Engineer: What is the starting design, and how does it sit? Here are the sequences.

Target, a RelE/ParE family toxin from an Aequorivita type II toxin-antitoxin system: MDFNLEFSREADIEFNTIDCFFCAIGVGARFHKDFHLQMMRIQSNPFQFQVRYGDIRIVHLKDFKYSIHYNVVNETITVLRILNQHQSY

Starting nanobody: QVQLQESGGGLVQAGGSLRLSCAASGSISSFFLTGWYRQAPGKLRELVAAITGGGETDYADSVKGRFTISRDNAKNTVYLQMNSLKAEDTAVYYCNAFVRRGRTFRNYWGQGTQVTVSS

The two are predicted to dock like this:
Amino acid sequence: MDFNLEFSREADIEFNTIDCFFCAIGVGARFHKDFHLQMMRIQSNPFQFQVRYGDIRIVHLKDFKYSIHYNVVNETITVLRILNQHQSY
Amino acid sequence: QVQLQESGGGLVQAGGSLRLSCAASGSISSFFLTGWYRQAPGKLRELVAAITGGGETDYADSVKGRFTISRDNAKNTVYLQMNSLKAEDTAVYYCNAFVRRGRTFRNYWGQGTQVTVSS
């Protein structure tokens, strides 16, 4: 059973910026695939990843140094941020 | 609402070939990602191949050089050409569409088609 999934305004902006960059350097499909794979893991069982701070859980991309920060509220998964793994959160 | 219908599964000898099709009720060039997943008994579902709305492709390492994903935008159909099939390719193959509408994402799945590779 898959939960509904949405981006926060901040994550939408971050995703579009990251996507534009990776597409411009020729690795867009790799980025899309990696992102989708992690989204699929989250959506199939959003609780399999430990809460890291507040109510936020973190999943790392496999081939890219970015992390997906999300929470689960009322059967909705919200991707709150998509941050470079070297960024503070 | 996107509906997906897979076809082309079946029984094939090792070393053989098979072509899967996934017909979509929506415009596949507008989807964020369309792809093929597979699941063998007792194993987790895994991504096999994916194609973006813009036509870029990527593959799992285990199928590179043997499988090819392609599409026909006019027919809203995505294909998976599977060559040099091995016993470990035996699985149910699912078509998936990952569709963005505003700031929401939805996954749509087909019913799955069985691929069985005999030795």

Analyst: All structures and outcomes here are computed, and none is measured. Numbering is sequential along each chain, with no antibody scheme. The binder's CDR1, CDR2 and framework lie along the target helix that runs through A29, H32, H36 and M40. CDR3 also meets that helix, pairs backbone to backbone with the target strand at L5 and F7, and reaches target D12 and N16.

Engineer: The first round is F98T. What does it replace?

Analyst: A CDR3 ring resting against target F35, H36 and M39. The design is predicted to bind worse, so the start remains the parent, the best design so far. Threonine only grazes target Q43, and is probably too short to cover that largely hydrophobic patch.

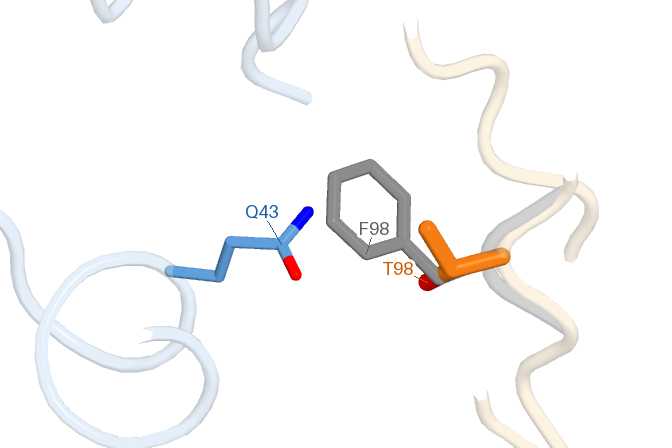
F98T near target Q43, with the old binder laid onto the new pose; in close-ups the old side chain is gray, the new one orange and target residues blue. Dashes in these pictures mark polar contacts in a single prediction; the text counts only contacts that most of the models share.

Engineer: What about F105L, also in CDR3?

Analyst: Binder F105 touches target L5 and F7 and forms a backbone hydrogen bond with L5. The modelled interface is essentially unchanged, and the parent stays. Leucine keeps all those contacts, suggesting that an aromatic ring is optional here.

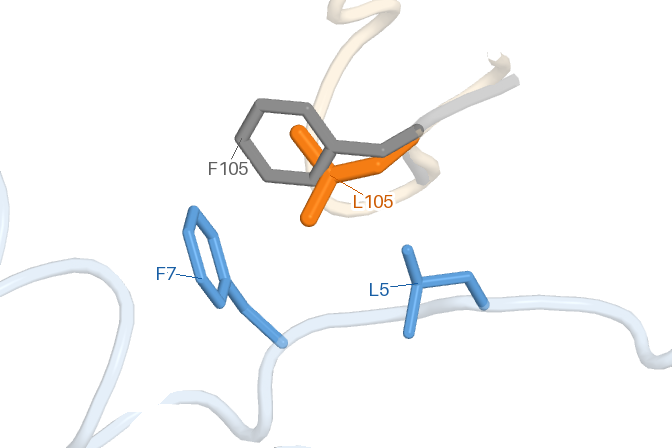
F105L beside target L5 and F7.

Engineer: And F105Y, which adds a hydroxyl to that ring against target L5 and F7?

Analyst: The calculation disfavors it, so it is dropped. Tyrosine keeps the local contacts, but the pose shifts: binder F32 loses target F15, and both it and binder L33 lose target H32. The hydroxyl may fit poorly in these nonpolar surroundings.

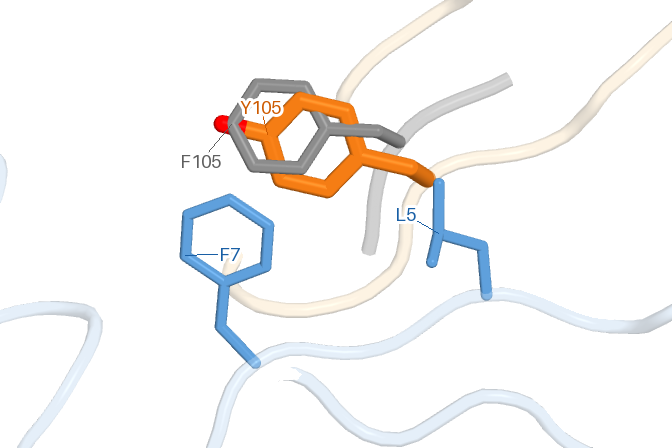
F105Y beside target L5 and F7.

Engineer: What does F32H do in CDR1?

Analyst: Binder F32 nestles against target F15, H32 and F35. With histidine the modelled interface deteriorates, and the parent stands. Only the contact with target H32 survives, so the smaller, more polar ring seems a poor partner for the two phenylalanines.

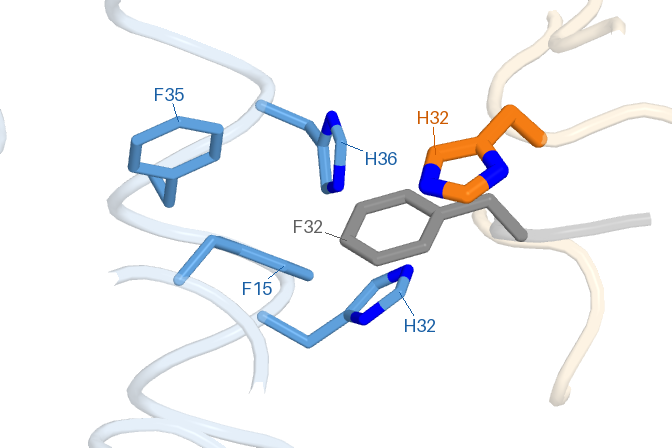
F32H with target F15, H32, F35 and H36.

Engineer: How does T57G fare?

Analyst: Binder T57, in CDR2, only brushes target A29. The change is favored by the calculation and enters the parent. Glycine makes the same faint contact, while binder L47 gains target L37 and binder R100 gains target F7. Any benefit looks indirect, and its cause is unclear.

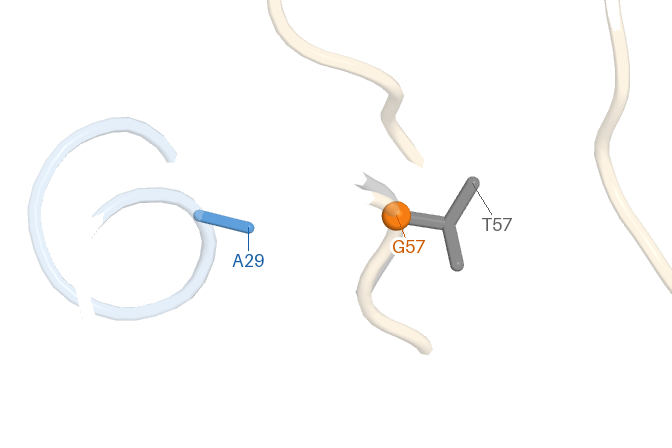
T57G near target A29.

Engineer: On that parent, what happens with F98L?

Analyst: Binder F98 now touches target L5 as well as F35, H36 and M39. Predicted binding is worse, so phenylalanine stays. Leucine contacts target Q43 instead, the pose shifts, and binder F32 and L33 slip off target H32. Taken with threonine, this suggests the site needs a broad ring, beyond hydrophobicity alone.

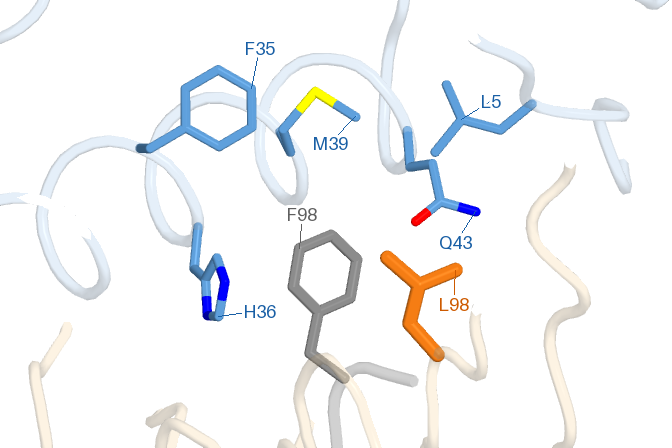
F98L with target L5, F35, H36, M39 and Q43.

Engineer: Does G54R affect anything?

Analyst: Binder G54, in CDR2, has no lasting contact with the target. The modelled interface improves, and G54R joins T57G in the parent. Arginine finds no steady partner either, and binder E56 loses its hold on target A29. The contacts do not explain the gain.

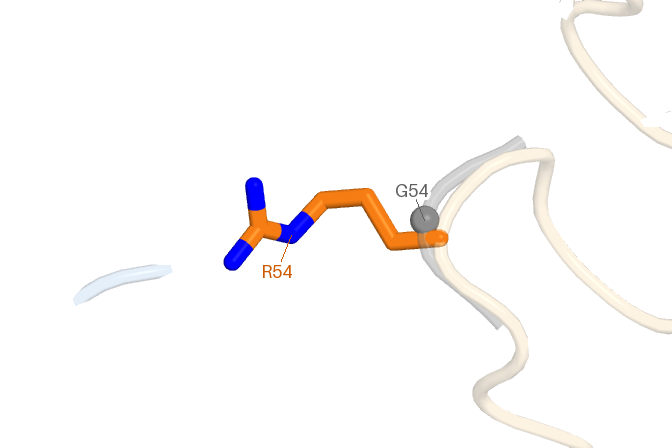
G54R, with no target residue close enough to be drawn.

Engineer: What about F32V?

Analyst: Binder F32 still meets target F15, H32 and F35, now with a backbone hydrogen bond to H32. The variant is predicted to bind worse and is set aside. Valine retains the bond and the contact with target H32 but, like histidine, misses both phenylalanines. Reaching them probably takes a large nonpolar side chain.

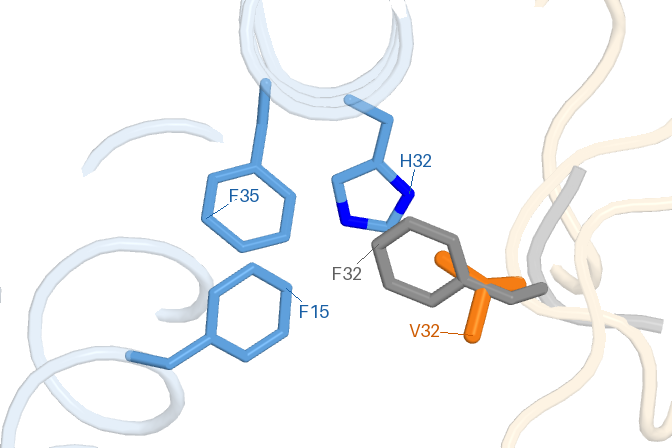
F32V with target F15, H32 and F35.

Engineer: And G57V, where the glycine just skims target A29?

Analyst: The calculation rates it about level with the parent, so glycine stays. Valine also skims A29. Since it is branched like the original threonine, the earlier gain is hard to attribute to glycine's small size or flexibility.

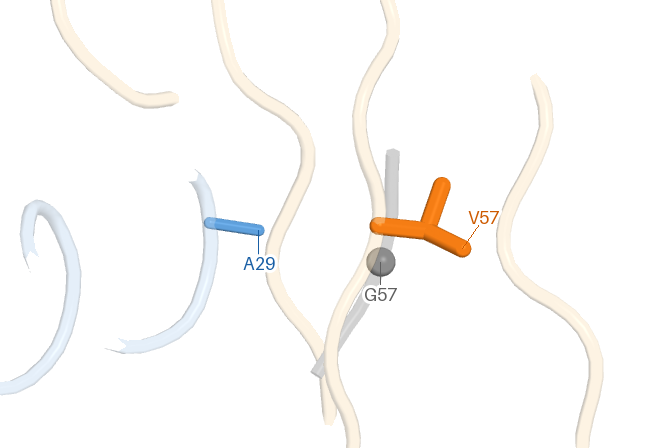
G57V near target A29.

Engineer: What does R106P do to CDR3?

Analyst: Binder R106 has only a glancing contact with target N4. The modelled interface deteriorates sharply, and the change is discarded. Proline makes no steady contact, binder F98 leaves target F35 for M40 and Q43, and binder F32 loses target H32. Proline lacks an amide hydrogen and restricts the backbone, so it may distort the loop next to the strand pairing.

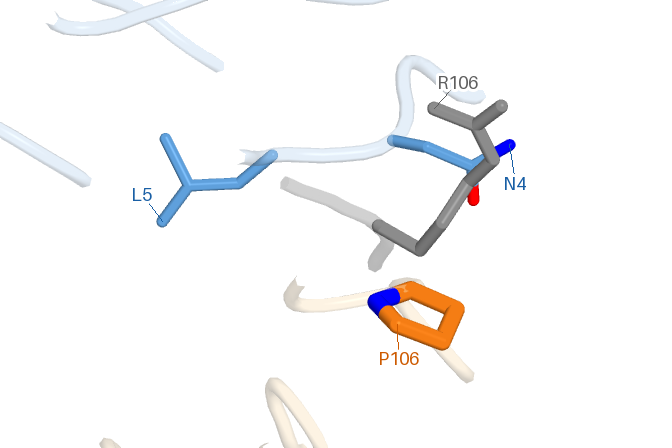
R106P near target N4 and L5, with the old binder laid onto the new pose.

Engineer: How about reversing a charge with R103D?

Analyst: Binder R103 lies along target F7, S8, R9 and D12, and hydrogen-bonds to the F7 backbone both through the strand pairing and through an additional bond. This design is predicted to bind far worse, so arginine stays. Aspartate keeps only the pairing. It is probably too short to span that surface, and its charge may be unwelcome near target D12.

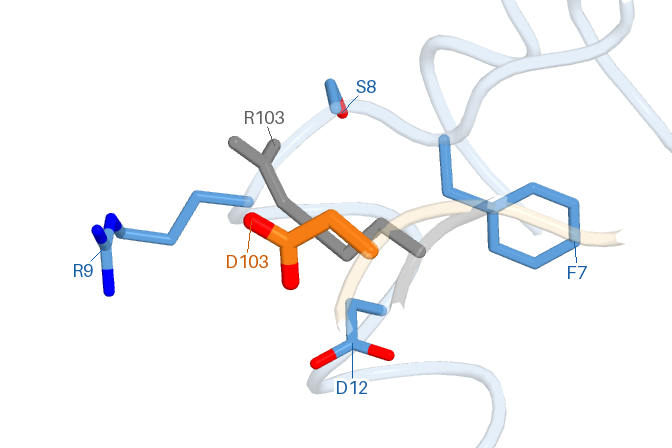
R103D with target F7, S8, R9 and D12.

Engineer: And R100V, in the same loop?

Analyst: Binder R100 touches target F7, forms a salt bridge with D12 and hydrogen-bonds to N16. The calculation strongly disfavors the change, and the parent is kept. Valine has no steady contact, likely because a short, nonpolar side chain cannot engage this polar patch.

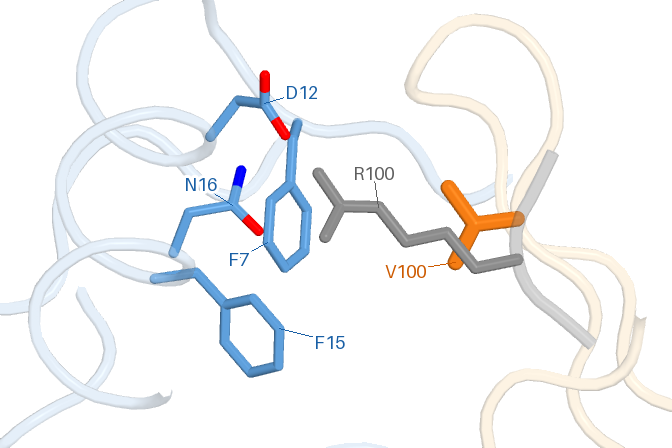
R100V with target F7, D12, F15 and N16.

Engineer: What comes of F105W?

Analyst: In this parent, binder F105 contacts target L5, F7 and F35, with its backbone bond to L5. Tryptophan is predicted to bind better and is carried forward. It preserves all of that and adds target F15. The larger ring plausibly fills more of the hydrophobic pocket, without tyrosine's protruding hydroxyl.

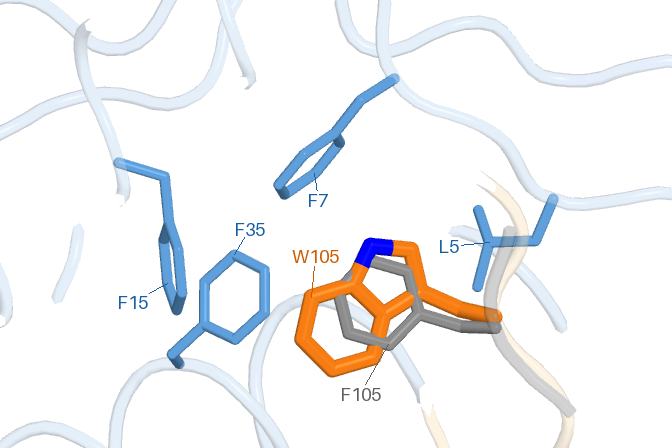
F105W with target L5, F7, F15 and F35.

Engineer: Back in CDR1, what about L33R?

Analyst: Binder L33 leans on target H32 and H36. The modelled interface improves, so the parent takes on L33R. Arginine keeps both contacts, adds target K33 and hydrogen-bonds to H36. That bond may help outweigh the losses elsewhere, which include the salt bridge from binder D58 to target K33.

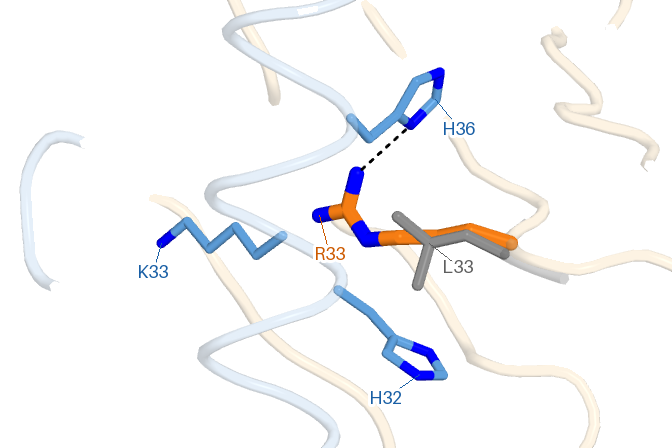
L33R with target H32, K33 and H36.

Engineer: Does G102L make a difference?

Analyst: Binder G102, in CDR3, lies at the fringe of target D12. Predicted binding is much the same, and the parent holds. Leucine is just as marginal a contact, so its bulk apparently finds nothing to fill.

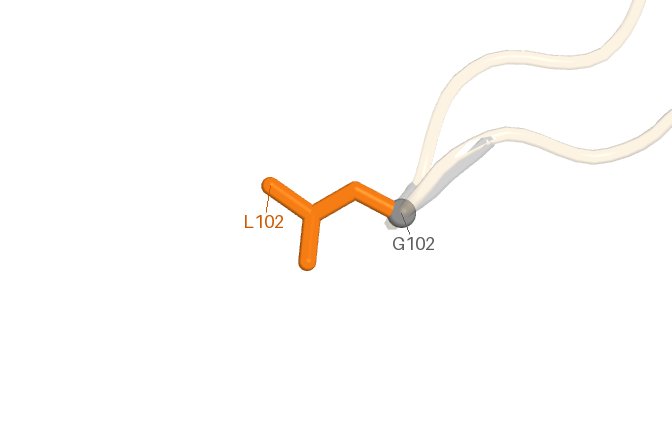
G102L, with no target residue close enough to be drawn.

Engineer: What happens with R33I?

Analyst: It removes the arginine that meets target H32, K33 and H36 and hydrogen-bonds to H36. The change is disfavored by the calculation and is not kept. Isoleucine touches the same residues, and binder D58 regains its salt bridge, but the bond to H36 is gone. Leucine lacks it too, which supports the idea that this bond matters.

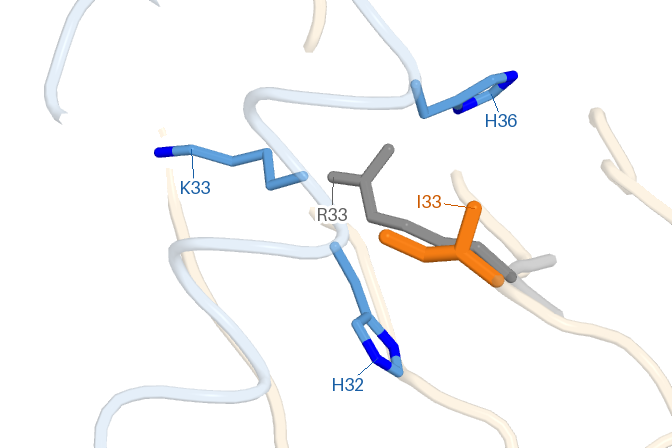
R33I with target H32, K33 and H36.

Engineer: And R100E, giving up the salt bridge to target D12 and the hydrogen bond to N16?

Analyst: The modelled interface comes out about even, and arginine is retained. Glutamate loses both interactions and puts a like charge near D12, while binder T52 regains target H32. The contacts do not explain this tolerance, but the salt bridge appears dispensable in this parent.

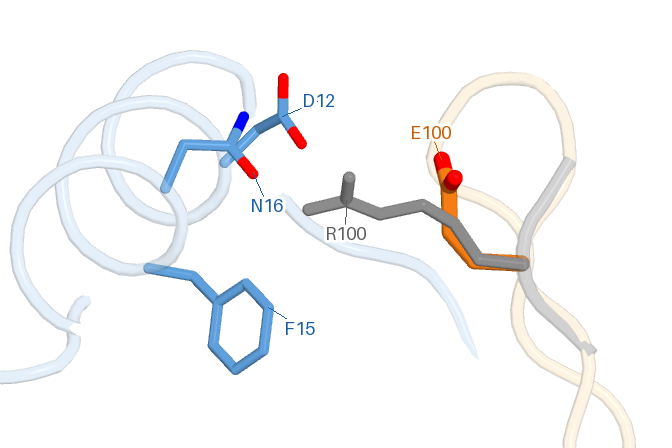
R100E with target D12, F15 and N16.

Engineer: What about R100D, replacing that same arginine at target D12 and N16?

Analyst: It is predicted to bind worse, leaving the parent in place. Aspartate has no steady contact. It shares glutamate's charge, so length may be the difference. That would also fit valine, although valine comes from an earlier parent.

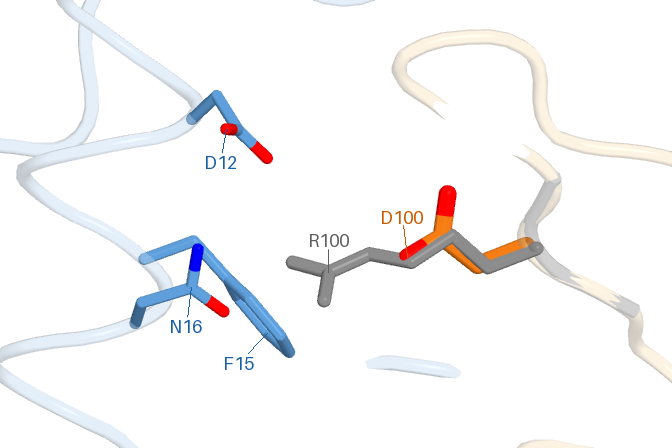
R100D with target D12, F15 and N16.

Engineer: Which design is best overall?

Analyst: The one carrying L33R/G54R/T57G/F105W. It is predicted to bind far better than the start, and its interface is modelled with confidence.

Final nanobody: QVQLQESGGGLVQAGGSLRLSCAASGSISSFFRTGWYRQAPGKLRELVAAITGRGEGDYADSVKGRFTISRDNAKNTVYLQMNSLKAEDTAVYYCNAFVRRGRTWRNYWGQGTQVTVSS

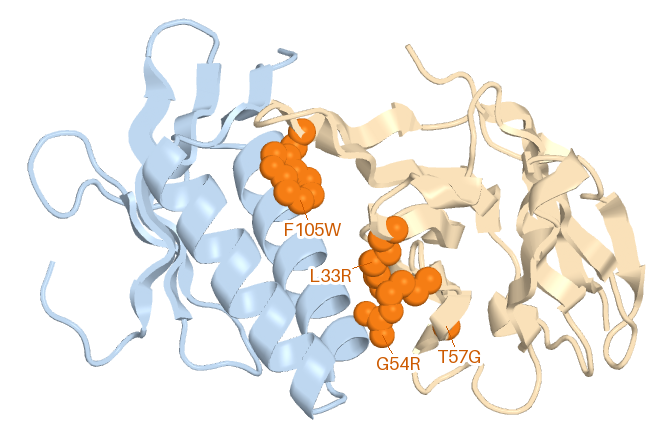
The whole final complex, with the target pale blue, the binder pale orange and side chains that differ from the start as orange spheres.

Engineer: So what does this target want from a binder?

Analyst: The predictions favor large hydrophobic rings over target L5, F7, F15, F35 and M39: phenylalanine at binder 32 and 98, and tryptophan at 105. They favor arginine at binder 33, bonding to target H36, and at 103, lying along target F7 to D12. Binder 100 seems to need a long polar side chain, with arginine and glutamate about equal. Binder R54 and G57 are favored for reasons the contacts leave open, and valine does about as well at 57.

The calculations argue against smaller side chains at binder 32 and 98, short ones at 100, aspartate at 103, tyrosine at 105 and proline at 106, beside the stretch of CDR3 that pairs with the target's strand.